# Mutating a minibinder against GTP cyclohydrolase 1

The target is GTP cyclohydrolase 1 from Bacillus cereus.

Target sequence: MAKVNLEQIEHAVRLILEAIGDDPNREGVLDTPKRVAKMYAEVFSGMHEDPKEHLHKVFGEDHEELVLVKDIPFYSMCEHHLVPFYGVAHVAYIPQGGKVTGLSKLARTVDTIARRPQLQERITSTVANSIMEVLEPHGVMVVVEAEHMCMTMRGVKKPGAKTVTTAVRGVLENDAAARSEILSFIKTK

Starting binder sequence: SLQETKRRLLEILGDEANVEEDKDGNIHIIVYKSQSKYQDVLDYLISKDFTYVEEEDKITITFPPQ

Every structure and every effect on binding described here comes from a computational prediction, with nothing measured.

## The second helix and third strand

The first mutant, I46T/F50R, leaves predicted binding essentially unchanged. In the binder's second helix, I46 lies against the target's M141, T166 and L183, and the smaller threonine keeps only T166. Binder position 50, in the third strand, just grazes the target's V164 and T166 with either side chain. The lost hydrophobic contact may cost little, or the second mutation may offset it. Neither is kept.

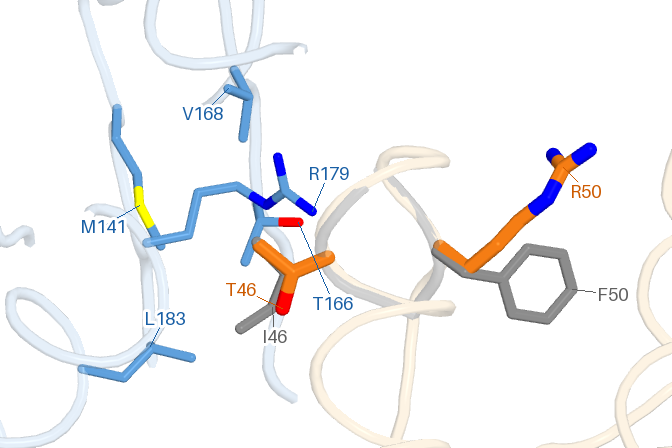
I46T/F50R near target M141, T166, V168, R179 and L183, with old side chains in gray, new ones in orange and target residues in blue. In every panel, a dashed line is a polar contact in that particular model; the text counts only contacts that most of the models share.

With Y38D/Y52N, predicted binding is sharply reduced. Binder Y38, in the second helix, has no consistent target contact, whereas Y52, in the third strand, pairs its backbone with target V164 and rests against that residue. The mutant cannot be placed reliably on the target. Replacing two aromatics with small polar residues could damage the interface or the binder's fold, and the blame cannot be divided.

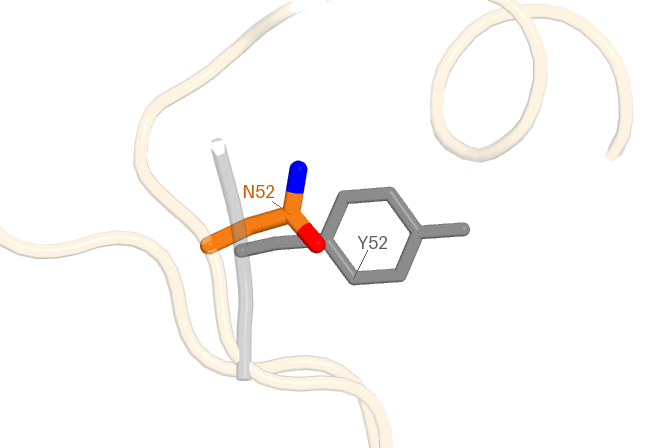
Y52N, with the parent binder superimposed on the mutant's pose and no target residue near enough to draw.

T51L also reduces predicted binding. T51 sits in the binder's third strand against target T165, and with leucine there is no dependable binding arrangement. Threonine is small, polar and well suited to strands, so a longer, purely hydrophobic side chain may fit poorly here.

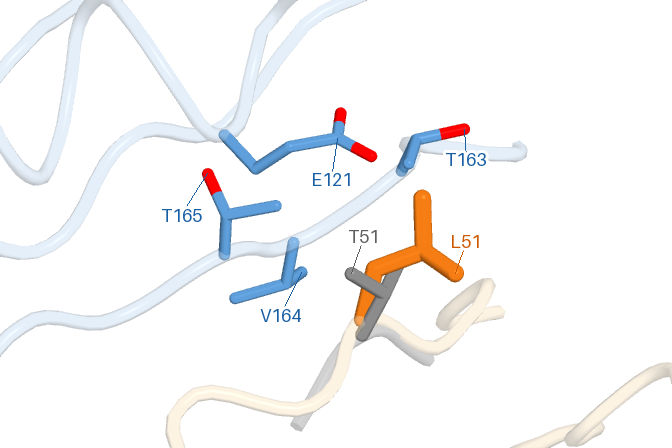
T51L beside target E121, T163, V164 and T165.

F50Y makes no appreciable difference to predicted binding. Like phenylalanine, tyrosine only skims target V164 and T166, adding a faint touch on T165. The extra hydroxyl apparently finds little to do, and the parent sequence stays.

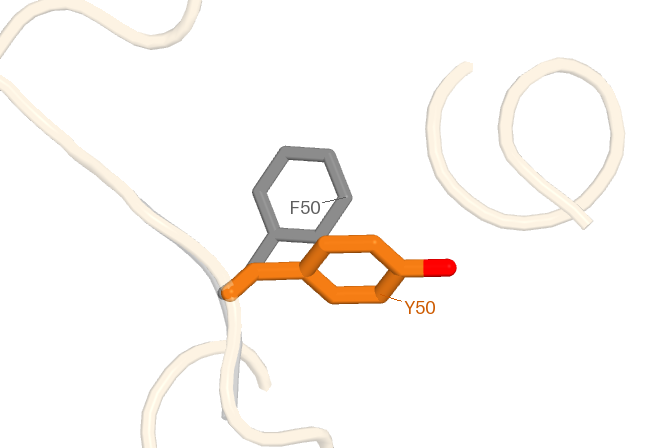
F50Y, with no target residue close enough to show.

Predicted binding holds level for I46M/Y52A. Methionine reaches the same three target residues as isoleucine. Alanine gives up the packing against target V164 but keeps the backbone hydrogen bond, which needs no large side chain. New hydrogen bonds from the binder's D43 and K48 to the target's R179 and T166, respectively, may compensate. The pair is not carried forward.

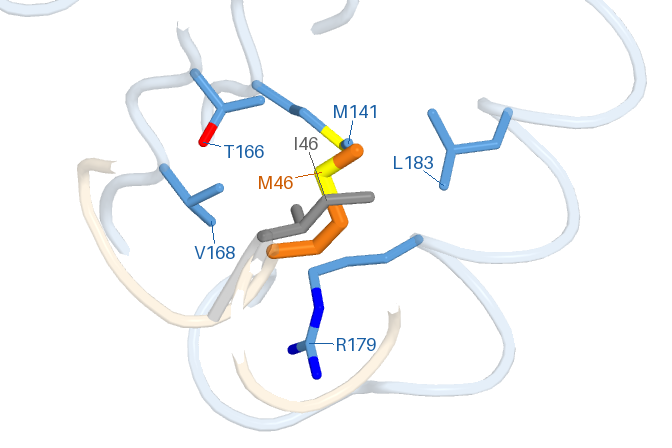
I46M among target M141, T166, V168, R179 and L183.

S47Q leaves predicted binding unchanged as well. Serine, at the end of the binder's second helix, hardly reaches target R179, while the longer glutamine lies against it. The added contact brings no evident benefit, so serine stays.

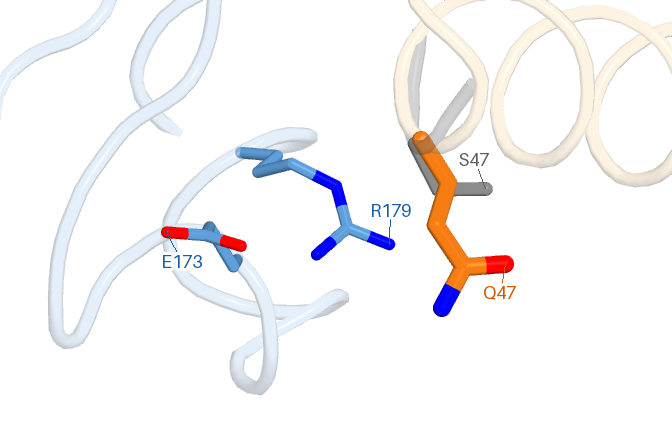
S47Q next to target E173 and R179.

For Y52L/E54K, predicted binding is again about the same. Leucine preserves both the backbone pairing and the packing with target V164. Farther along the binder strand, E54 sits near the like-charged target E145, and lysine turns that into a salt bridge while retaining the backbone bond to target K162. However, binder D43 loses its salt bridge to target R179 as the helix contacts rearrange. Gains and losses may cancel, and the starting design remains the parent sequence.

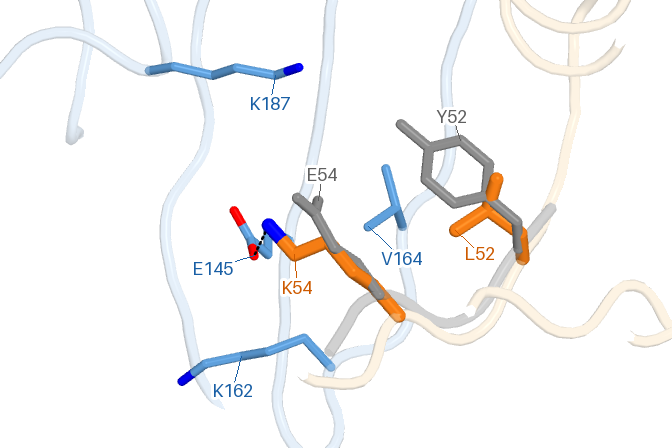
Y52L/E54K with target E145, K162, V164 and K187.

N18H/F50R slightly improves predicted binding and becomes the parent sequence. Position 18, in the binder's first strand, makes no lasting target contact before or after, and position 50 still only brushes target V164 and T166. The contacts do not explain this small gain, and neither mutation can be credited alone.

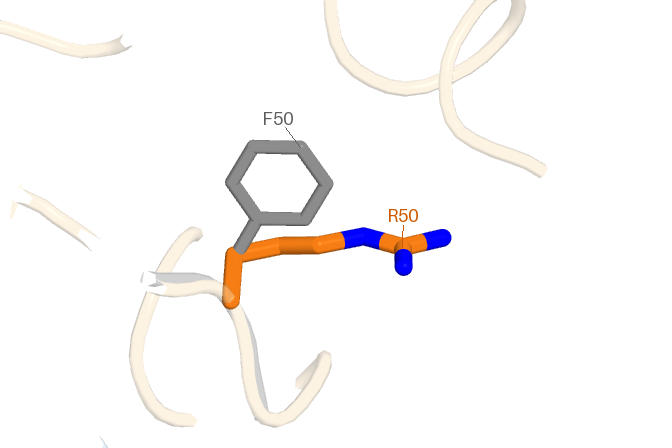
F50R, with no target residue within drawing range.

## Packing around target L183, V164 and M141

On the new parent sequence, L42W/S47E greatly reduces predicted binding. In the binder's second helix, L42 rests on target L183 and S47 lightly touches target R179. The mutant has no trustworthy pose. Tryptophan may be too bulky for the leucine's place, or glutamate may be unfavorable at the helix's C-terminal end despite the nearby arginine.

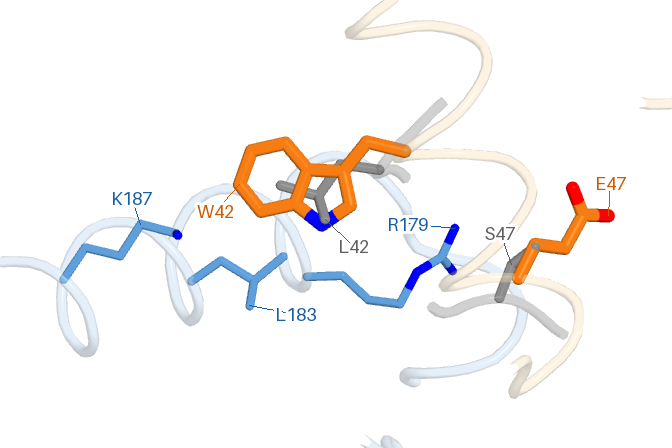
L42W/S47E near target R179, L183 and K187.

Y52L alone reduces predicted binding. Leucine still pairs with and packs against target V164, and some helix contacts appear, but binder D49 loses its packing on target T166 and binder E54 loses a salt bridge to target K187. The tyrosine ring may help position the surrounding strand. Leucine was tolerated alongside E54K in the earlier parent sequence, so its cost seems to depend on context.

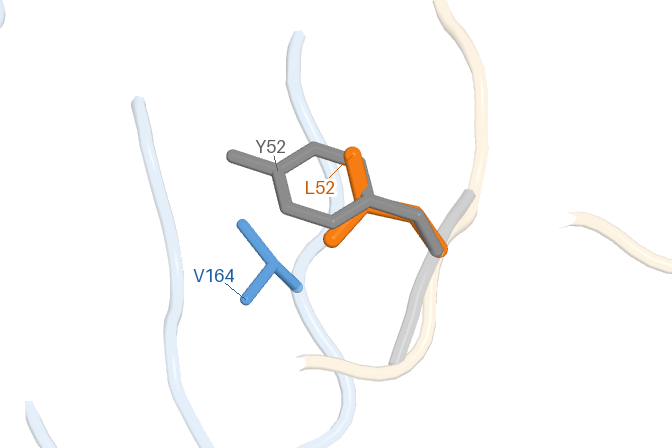
Y52L against target V164.

Predicted binding is slightly reduced by I46T alone. In this parent sequence, isoleucine contacts target M141 and T166. Threonine keeps T166 and adds a backbone hydrogen bond to it, but lets go of M141. The binder's E54 and E55 also lose their respective contacts with target K187 and A161. The new bond apparently falls a little short of covering these losses.

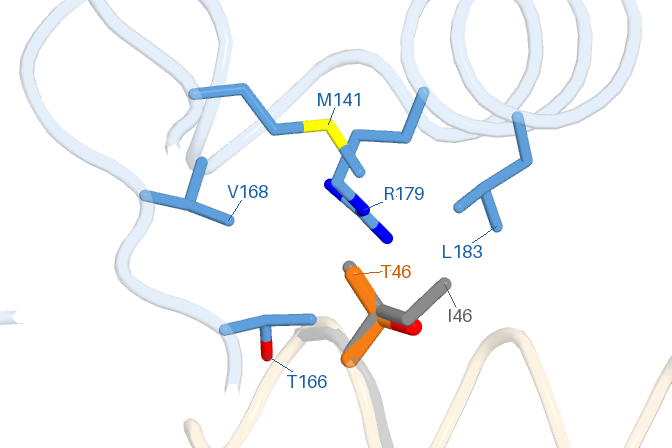
I46T as a single mutation, with target M141, T166, V168, R179 and L183.

T5L/I46T improves predicted binding, and both mutations are carried forward. This time T46 packs against target M141 and hydrogen bonds to target R179, including through the backbone. Hydrogen bonds also appear from the binder's Q39, D43 and K48 to the target's S180, R179 and T166, respectively.

Position 5, in the binder's first helix, has no steady contact with the target as either residue. Yet T5L is all that separates this mutant from the previous one, so it makes the difference in this background. Leucine favors helices more than threonine does and may alter the binder's internal packing, changing how the second helix meets the target.

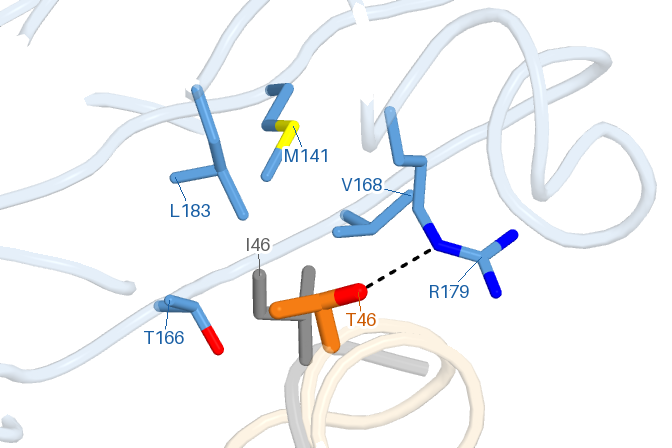
I46T in the T5L/I46T mutant, surrounded by target M141, T166, V168, R179 and L183.

## The connecting loop and its flanks

With K48G, predicted binding is greatly improved, giving a new parent sequence. Position 48 lies in the loop joining the binder's second helix to its third strand. Both residues make a backbone hydrogen bond to target T166, and neighboring binder D49 actually loses its bond to the backbone of target V168, so the contacts do not account for the gain. Glycine can adopt backbone angles that strain other residues and may let this turn relax.

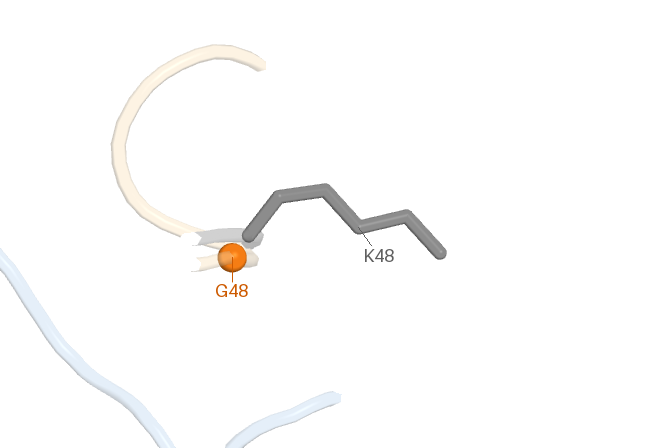
K48G, with no target residue near enough to appear.

D49L/Y52I strongly reduces predicted binding. Binder D49 lies against target A167 and forms a salt bridge with target R169, which leucine cannot do. Isoleucine meanwhile removes the ring that meets target V164. The mutant cannot be docked with confidence, and either loss could be responsible.

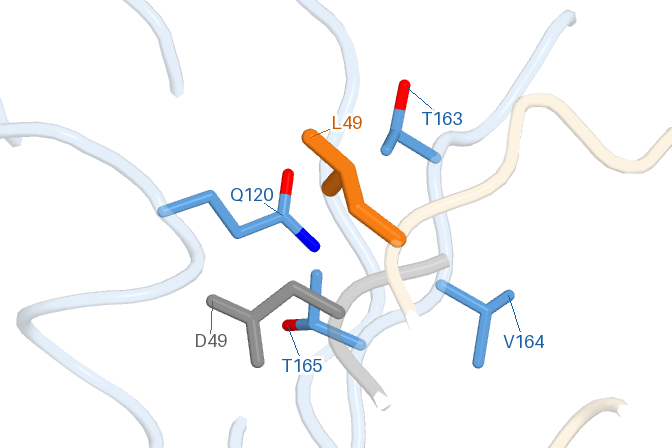
D49L, with the parent binder overlaid on the mutant's pose and target Q120, T163, V164 and T165 drawn.

Predicted binding is reduced for S47I/V53Q. Isoleucine makes only glancing contact with target E173 and R179, much as serine does. On the binder strand, glutamine replaces valine's faint contacts with packing and a hydrogen bond to target T163. Although other contacts form too, binder L42 leaves target L183 and binder T46 loses its backbone bond to target R179. The strand may be gaining at the helix's expense.

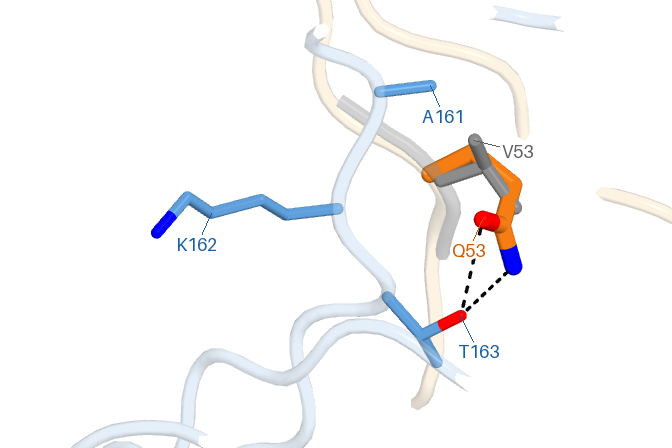
V53Q alongside target A161, K162 and T163.

L42W/T51S brings a large reduction in predicted binding. Tryptophan still reaches target L183, but nearby binder Q39 and D43 lose their respective contacts with target S180 and A176. In the parent sequence, T51 hydrogen bonds to target E121 and packs against T165, whereas serine merely rests against E121. Both mutants containing W42 fare badly, which makes its bulk suspect, though neither isolates it.

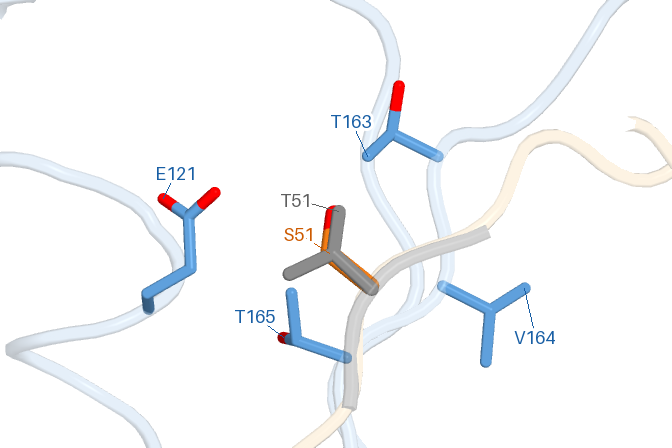
T51S facing target E121, T163, V164 and T165.

Y52T greatly reduces predicted binding. The backbone bond to target V164 survives, but the packing there disappears. So do the backbone bonds from binder G48 and R50 to target T166, and the contact between binder L42 and target L183. Tyrosine seems to brace the wider interface in this parent sequence. That need is not absolute, since alanine was tolerated together with I46M in the starting design.

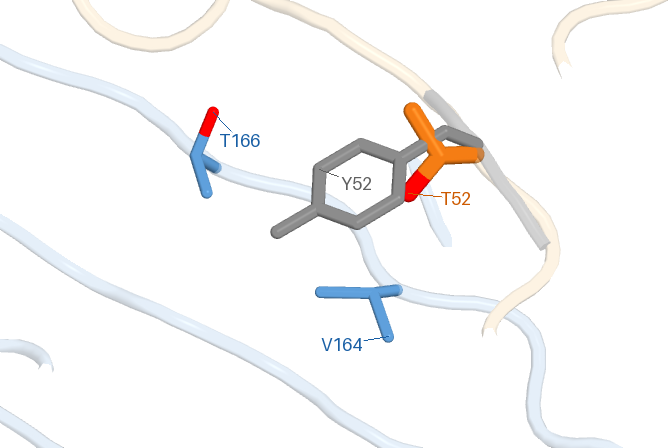
Y52T near target V164 and T166.

## What the target wants from a binder

The best design is T5L/N18H/I46T/K48G/F50R, with a confidently modelled interface and predicted binding far better than the start.

Final sequence: SLQELKRRLLEILGDEAHVEEDKDGNIHIIVYKSQSKYQDVLDYLTSGDRTYVEEEDKITITFPPQ

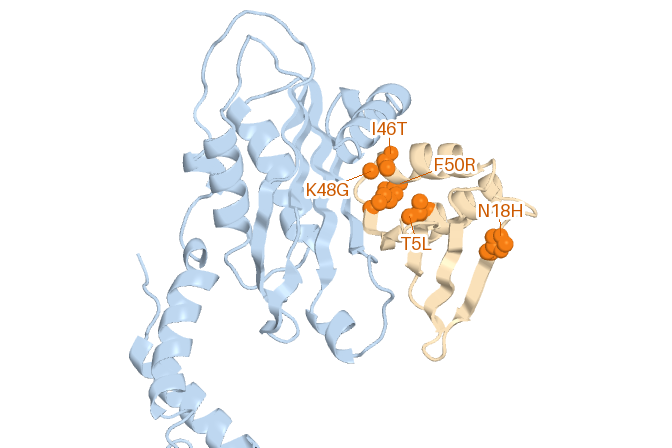
The final complex, with the target in pale blue, the binder in pale orange and the mutated side chains as orange spheres.

The predictions favor a binder strand whose positions 50, 52 and 54 pair backbone to backbone with target T166, V164 and K162. Binder position 50 accepts aromatics or arginine, while 51 does best as threonine, meeting target E121 and T165, and 52 is safest as tyrosine.

In the binder's helix, they favor leucine at 42 against target L183, with polar Q39 and D43 bonding to target S180 and R179. Threonine at 46 suits target M141 and R179 when binder L5 accompanies it. The binder's loop does best with glycine at 48, beside an aspartate at 49 that pairs with target R169.

The predictions argue against leucine at 51 and against replacing Y52 alone with leucine or threonine. On the weaker evidence of double mutants, they also disfavor tryptophan at 42, serine at 51 and loss of the charge at 49. Extra contacts alone are a poor guide here: the clearest predicted gains come with mutations that plausibly help the helix and strand sit on the target together.